Reading mutations in an antibody against an acyl carrier protein

The target is an acyl carrier protein from Actinomycetes: MIETTLQGQAQGTVDEAVVASVRAALAAVLKRDAATITGDTRLFDDLGLDSTSVLELLLELENEIGAEFDPDDLEQRHFETVTTLSEYVTEHVSR

The starting binder is an antibody Fv: VH: EVQLVQSGAEVKKPGESLKISCKGSGYDSDNIIFGWVRQMPGKGLEWMGMILDNSGTTRYSPSFQGQVTISADKSITTAYLQWSSLKASDTAMYYCARTIYEDFVLRLDPWGQGTLVTVSS VL: DIVMTQTPLSSPVTLGQPASISCRSSQSLVLHEGNNGVSWLQQRPGQPPRLLIYKASTRASGVPDRFSGSGAGTDFTLKISRVEAEDVGVYYCMQGYFHRITFGGGTKVEIK

Predicted complex (target, then binder):
Amino acid sequence: MIETTLQGQAQGTVDEAVVASVRAALAAVLKRDAATITGDTRLFDDLGLDSTSVLELLLELENEIGAEFDPDDLEQRHFETVTTLSEYVTEHVSR
Amino acid sequence: EVQLVQSGAEVKKPGESLKISCKGSGYDSDNIIFGWVRQMPGKGLEWMGMILDNSGTTRYSPSFQGQVTISADKSITTAYLQWSSLKASDTAMYYCARTIYEDFVLRLDPWGQGTLVTVSS
Amino acid sequence: DIVMTQTPLSSPVTLGQPASISCRSSQSLVLHEGNNGVSWLQQRPGQPPRLLIYKASTRASGVPDRFSGSGAGTDFTLKISRVEAEDVGVYYCMQGYFHRITFGGGTKVEIK
């Protein structure tokens, strides 16, 4: 896998370090190559993420960022793509 | 098909440690989640937390964070609930349950038979 | 945390008559698709809890059809169309939205 991280992709409230963490967590949970996971990758339709894996992903991310997500703010739509999840996480890390 | 069998009743004194167990069987997947629920005498149900057996990742109810330790041994499909120093107020029935996460909703099915813990001086 | 408020605390019922138990959540439990993250549990005397209903209205395997669940948003109801002697026990509503669980306080159903 050859990658170059593009800095400065902050529009839409996305932190590239968060995107990298989300991709790494997905790769670990699904036992996949992180290089195949992009920002527009759909968690269910493209990756086949099942419900238990979503829970593992959520808990892994909270452990990595050292904070709990607010269940009052967390919605199913946040798990649509890598980008939507990363936007949610970015907002809750920067709080 | 899934069954949960808990360790036997315990009679303890305040200040003693305790580790109770919940052994699961009948799973056809390695994505196993154990939950723990407390029921104090004459009271309702209180969710204590859960553990994902594969990763060892835990989630505690805020009321129980720091009060107990939830752990698991994947090799024998067993979860544990542990106190370092029991209090009389820990007297309760403790249930384990399989946690199912579907469509962003948790549910508990099936339940273990319960472990009665009595802490008295 | 989401608080589940359950009424009544006790429901004495004549054998063969219906029973109705209400549960109210402190915030909406509606997921996208209209699904609701509410379960109902039965605890017979001296037994562990048993899942009756999940997703507000879906009966768990082996649960008789005299048990039905309904509701959406913040208000949920469990109905027993004709109470039988084996239905005596305490009934709990439960929410499991995302990664936390909270229970209602329980409703004791008893034969009068």

Antibody residues are prefixed heavy or light, and all others belong to the target. Numbering runs sequentially along each chain rather than by an antibody scheme.

The site combines hydrophobic helix surface with acidic side chains. At the start, heavy M50 and heavy Y101 lie against L55, light H99 meets L58, and heavy L52 and heavy T57 cover L59. Heavy F104 sits among F44, V54, Q76 and F79. Heavy R59 forms salt bridges with E62 and E68, and light R100 also pairs with E68.

Nothing here is measured in a lab: structures and outcomes alike are computed.

1. Problem: With heavy L52I in CDR-H2 and heavy E102N in CDR-H3, would you expect a stronger or weaker binder? Solution: Neither; predicted binding is comparable. The isoleucine keeps contact with E56 and trades L59 for L55, exchanging one hydrophobic partner for another. Heavy position 102 only grazes S51, whether charged or neutral. The starting design remains the parent sequence, the best so far, on which the next variant is built.

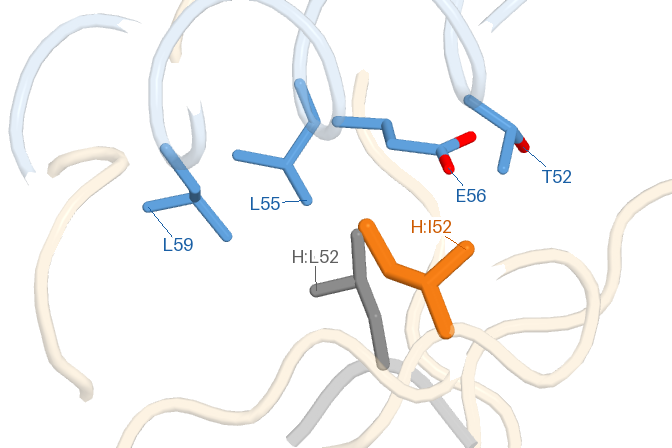
Heavy L52I is shown with the old side chain gray, the new one orange, and target T52, L55, E56 and L59 blue. Throughout, dashed lines are the polar contacts of just the one model drawn; the text goes by what most predictions agree on, which may be fewer bonds.

2. Problem: How would heavy R59L in CDR-H2 and heavy F104Y in CDR-H3 change engagement with the target? Solution: They leave modelled engagement unchanged, and neither is kept. The leucine still touches L59 but cannot form the salt bridges to E62 and E68. The tyrosine retains F44, V54 and Q76 while losing F79. New contacts elsewhere, including a hydrogen bond from light Q27 to the D72 backbone, may compensate.

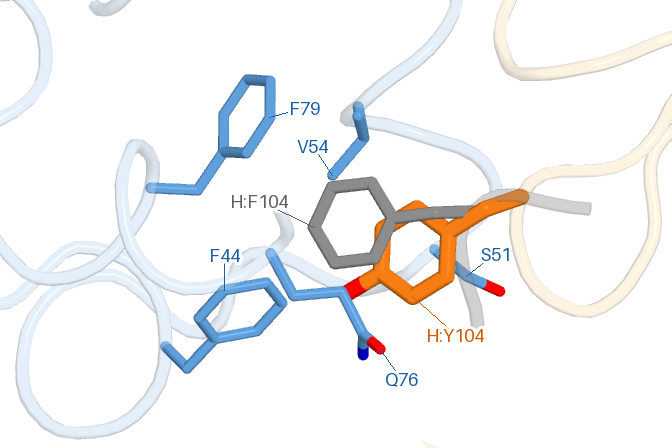
Heavy F104Y appears with target F44, V54, Q76 and F79.

3. Problem: Is heavy L52Y with light H32N, in CDR-L1, a downgrade from the parent sequence? Solution: No, the prediction is a lateral move. The larger tyrosine spans T52, L55, E56 and L59 and hydrogen-bonds to the E56 backbone. However, the light-chain asparagine gives up the histidine's contacts with Q76, the binding pose shifts, and heavy F104 leaves Q76 and F79. Gains and losses appear to cancel, and the parent sequence stays.

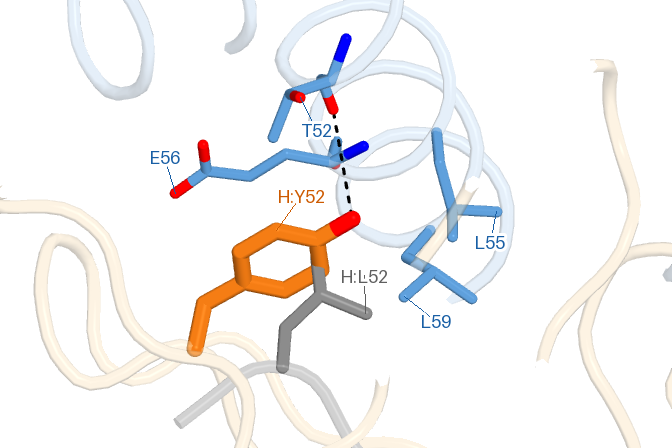
Heavy L52Y is drawn beside target T52, L55, E56 and L59.

4. Problem: For heavy N54Y with heavy T57V, both in CDR-H2, which way does binding move? Solution: No change is predicted, and the pair is set aside. Heavy position 54 goes from brushing E56 to brushing K31, so the ring finds little to rest on. The valine, similar in shape to threonine, keeps L59 and adds E60 without evident benefit.

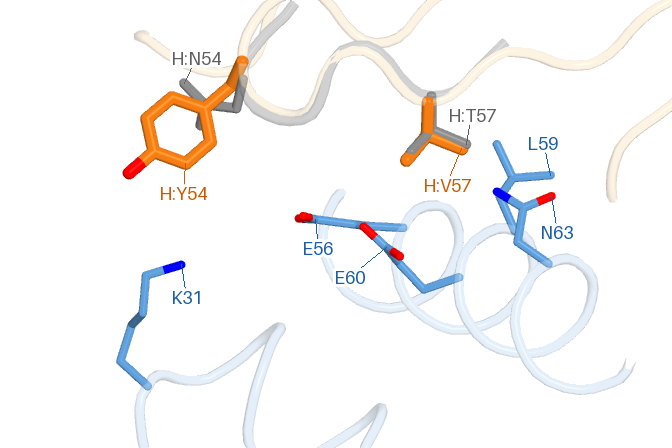
Heavy T57V and heavy N54Y are shown with target K31, E56, L59 and E60.

5. Problem: Does the variant with heavy N31V, in CDR-H1, and light H32G lose affinity? Solution: No, it gains predicted affinity, and both mutations enter the parent sequence. The valine rests against T52, as the asparagine did. The glycine loses the histidine's packing and backbone hydrogen bond with Q76. These contacts do not explain the gain. Glycine may let CDR-L1 settle more easily, but neither mutation is tested alone.

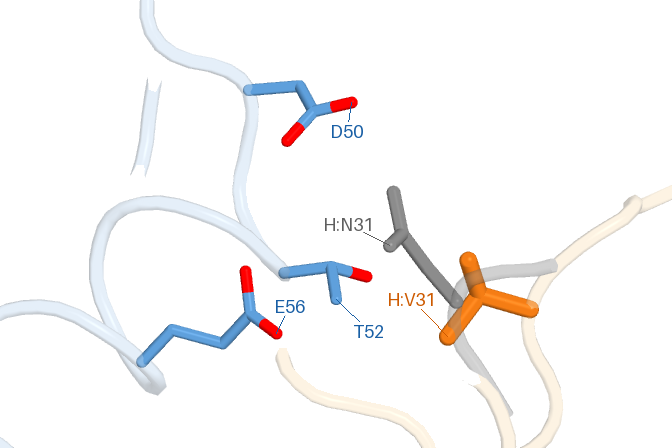
Heavy N31V appears with target D50, T52 and E56.

6. Problem: Would heavy S55F, in CDR-H2, make a stronger or weaker binder? Solution: Neither; computed binding is much as before. The serine's hydrogen bond to E56 gives way to a ring lying against the same residue, and heavy L52 picks up L55. Packing seems to substitute for the polar contact without surpassing it, and the serine stays.

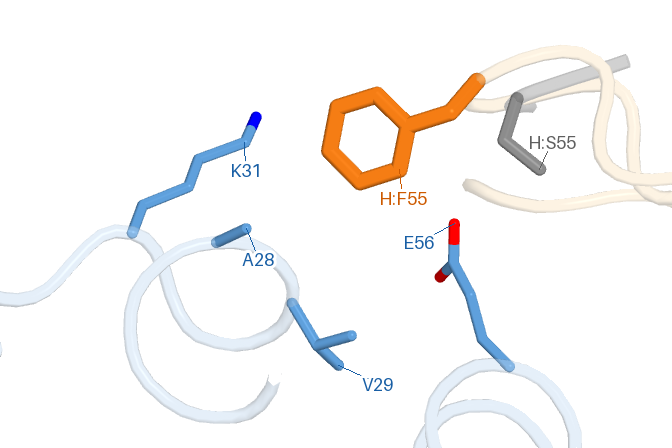
Heavy S55F is drawn with target A28, V29, K31 and E56.

7. Problem: How would heavy L52F affect engagement? Solution: Predicted engagement holds level, and the leucine is retained. In this parent sequence the leucine touches E56, whereas the phenylalanine also reaches T52, L55 and L59. Hydrogen bonds to N63 and D72 appear elsewhere, but heavy M50 loses L55, heavy F104 loses V54, and heavy R59 loses its salt bridge to E68. The ring apparently redistributes contacts for no net return.

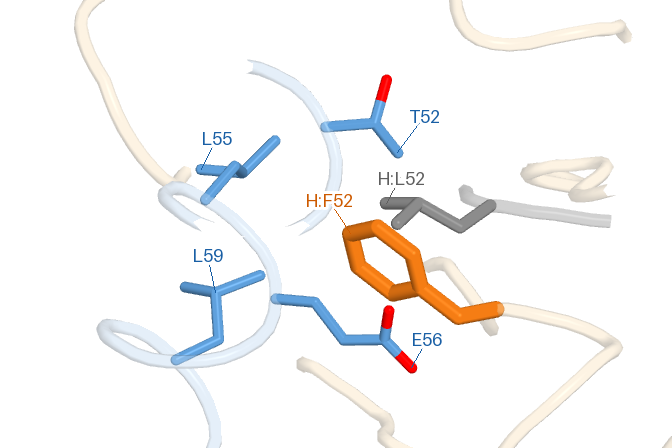
Heavy L52F is shown beside target T52, L55, E56 and L59.

8. Problem: Should heavy V31N with light F98S, in CDR-L3, count as a downgrade? Solution: No, it is a predicted upgrade, and both are carried forward. The restored asparagine only skims T52 and S53. The serine surrenders the ring's contacts with L58, L74 and E75 and scarcely reaches P71. Meanwhile heavy I33 meets T52, and heavy N54 lies against E56 and hydrogen-bonds to the V29 backbone. Removing bulk may let the antibody seat differently, although the two mutations cannot be credited separately.

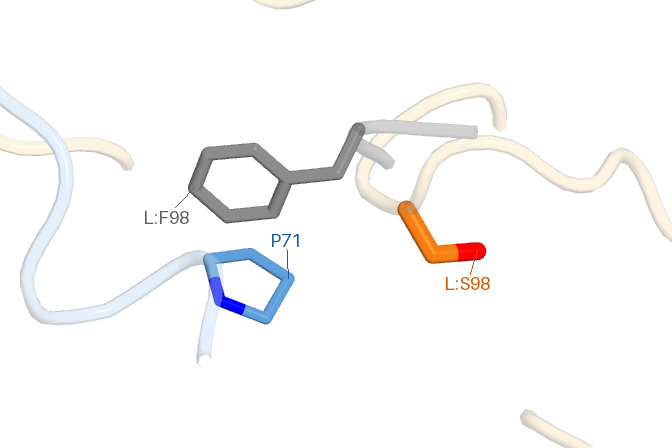
Light F98S appears near target P71, with the old binder laid onto the new pose.

9. Problem: In which direction does heavy D103Q, in CDR-H3, move binding? Solution: In neither, by prediction. The aspartate only grazes Q76, and the glutamine finds no lasting partner. Removing a negative charge might seem useful against an acidic target, but this side chain is probably too peripheral to matter. The aspartate stays.

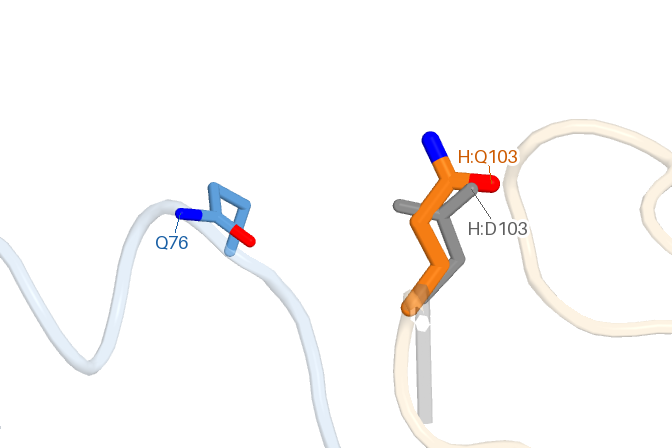
Heavy D103Q is drawn with target Q76.

10. Problem: Does heavy N54Q with light Y97R, in CDR-L3, cost affinity? Solution: Yes, predicted affinity falls, and both are dropped. The longer glutamine keeps the hydrogen bond to the V29 backbone but loses those to K31 and E56. The arginine still lies against P71, while a salt bridge replaces the tyrosine's hydrogen bonds to the side chain and backbone of D72. Well-placed hydrogen bonds may matter more here than complementary charge, though either mutation could be responsible.

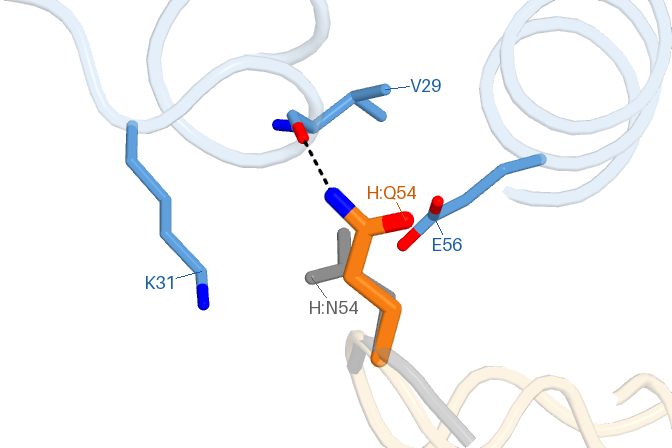
Heavy N54Q is shown with target V29, K31 and E56.

11. Problem: With heavy L52Y and light Y97W, would you call the binder stronger or weaker? Solution: Far weaker in the prediction, so the parent sequence stands. The tryptophan touches P71 and D72 but makes neither of the former hydrogen bonds to D72. The new heavy-chain tyrosine adds L59, while nearby heavy N54 loses its bonds to V29 and E56. Heavy L52Y is tolerated in variant 3, which casts suspicion on the tryptophan, but the tyrosine may also fit this parent sequence less well.

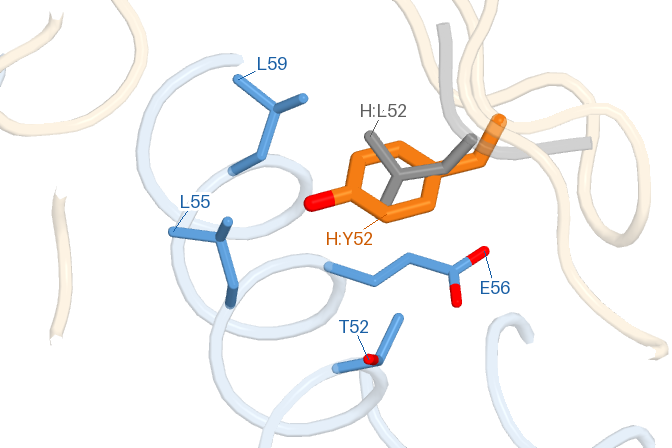
Heavy L52Y appears among target T52, L55, E56 and L59.

12. Problem: How would light L31N, in CDR-L1, change engagement? Solution: It strengthens modelled engagement and joins the parent sequence. Leucine and asparagine both rest on P71, so the visible difference lies nearby: light G32 gains a backbone-to-backbone hydrogen bond with P71, and light Y97 gains a hydrogen bond to D70. A polar side chain plausibly suits this acidic target loop better and helps its neighbours line up.

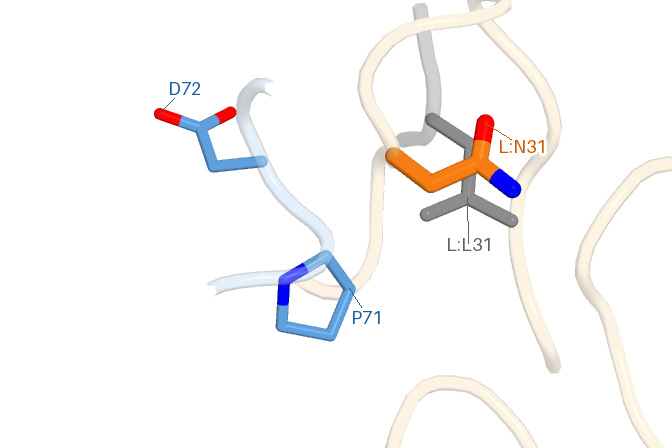
Light L31N is drawn beside target P71 and D72.

13. Problem: Is heavy Y101F in CDR-H3 with light R100P in CDR-L3 a downgrade? Solution: Yes, a predicted downgrade, and neither is kept. The phenylalanine holds L55 but trades L58 for V54. The proline loses the arginine's salt bridge to E68 and finds no stable contact. Hydrogen bonds from heavy T57 to E60 and heavy R59 to N63 also disappear. The lost charge pair is a plausible cause, but the altered ring or proline's rigid backbone could contribute.

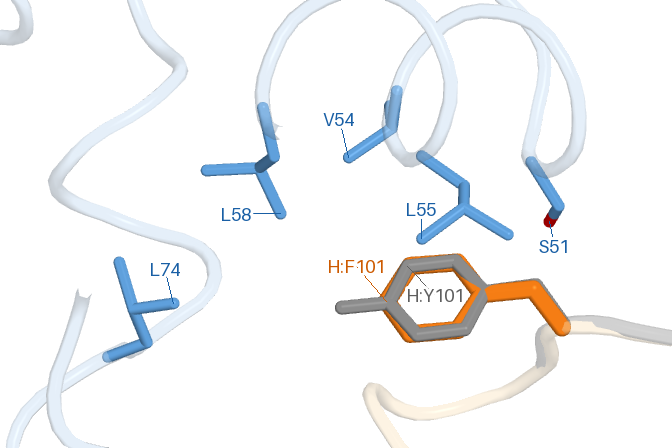
Heavy Y101F is shown with target V54, L55, L58 and L74.

14. Problem: For heavy F104M with light G32N, which way does binding go? Solution: Downward; predicted binding deteriorates, and the pair is discarded. The methionine keeps L74 and F79 but lets go of E75 and Q76. The asparagine adds contacts with D72, D73 and E75, including a hydrogen bond to E75, yet loses the glycine's backbone pairing with D72. These additions apparently cannot replace the broad ring, the close backbone fit, or both.

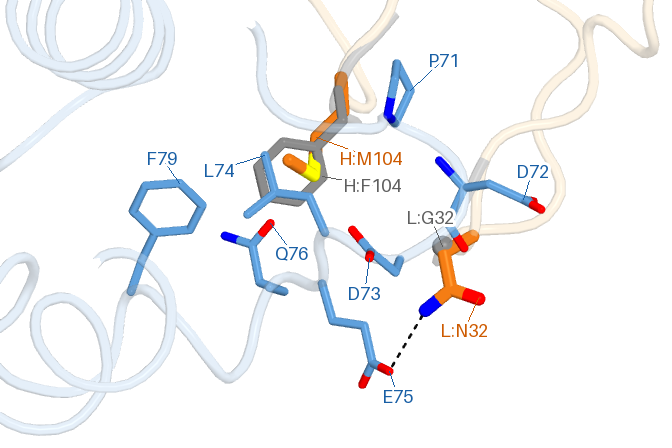
Light G32N and heavy F104M appear with target P71 through Q76 and F79.

15. Problem: Does the heavy N54W variant lose affinity? Solution: Yes, computed affinity drops, and the asparagine stays. The tryptophan still packs and hydrogen-bonds with E56 and adds T52, but the bond to the V29 backbone is gone. Heavy S55 also loses its backbone bond to E56, and heavy M50 leaves L55. The bulky ring probably disturbs a polar network that suits a compact amide.

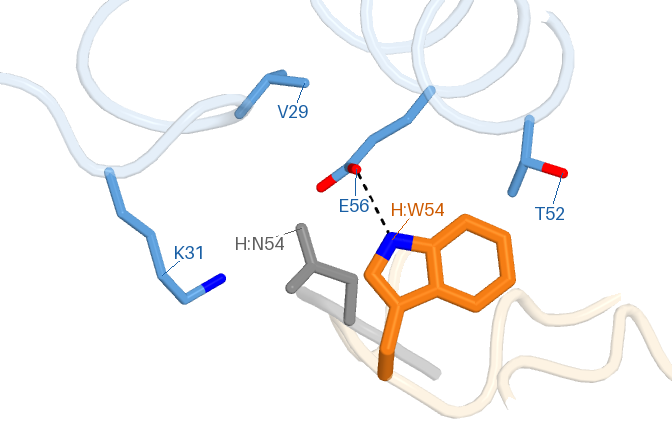
Heavy N54W is drawn with target V29, K31, T52 and E56.

The best design overall is variant 12: VH: EVQLVQSGAEVKKPGESLKISCKGSGYDSDNIIFGWVRQMPGKGLEWMGMILDNSGTTRYSPSFQGQVTISADKSITTAYLQWSSLKASDTAMYYCARTIYEDFVLRLDPWGQGTLVTVSS VL: DIVMTQTPLSSPVTLGQPASISCRSSQSLVNGEGNNGVSWLQQRPGQPPRLLIYKASTRASGVPDRFSGSGAGTDFTLKISRVEAEDVGVYYCMQGYSHRITFGGGTKVEIK

It differs from the start by light L31N, light H32G and light F98S, with heavy position 31 back at asparagine. It is predicted to bind far better than the start, and its interface is modelled with confidence.

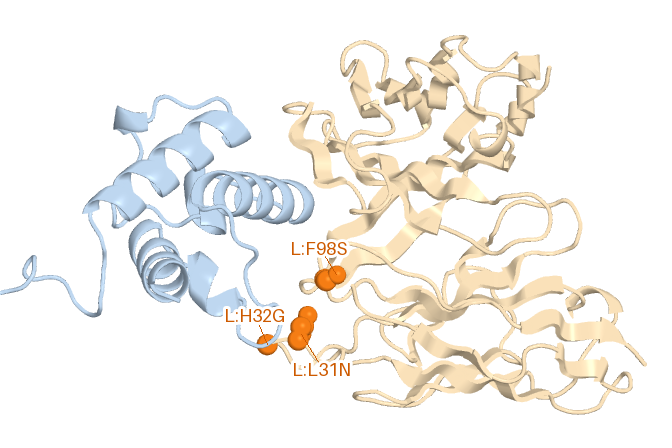
The final complex shows the target in pale blue and the antibody in pale orange, with side chains that differ from the start as orange spheres.

What does this target want from a binder? The predictions favor hydrophobic cover for L55, L58 and L59, supplied by heavy M50, heavy L52, heavy Y101 and light H99, with the ring of heavy F104 against L74 through Q76 and F79. Around that core they favor positive side chains at heavy R59 and light R100, facing the E62 and E68 patch, although one variant tolerates losing heavy R59. Compact polar residues at heavy N54, heavy S55 and heavy T57 supply hydrogen bonds to the V29 backbone, E56 and E60.

Near the target loop from D70 to E75, the predictions favor small or polar residues: asparagine at light 31, glycine at light 32 and serine at light 98, alongside the hydrogen-bonding tyrosine at light 97. Of these, only the asparagine's benefit is isolated by a single mutation.

The predictions give no reason to add bulk merely for more contact. Rings at heavy 52 and heavy 55 bring no gain, and once heavy N54 has its hydrogen bonds, variants that enlarge it fare worse. Replacing light Y97 or light R100, or removing the ring at heavy 104, also looks best avoided, though that evidence comes from paired mutations.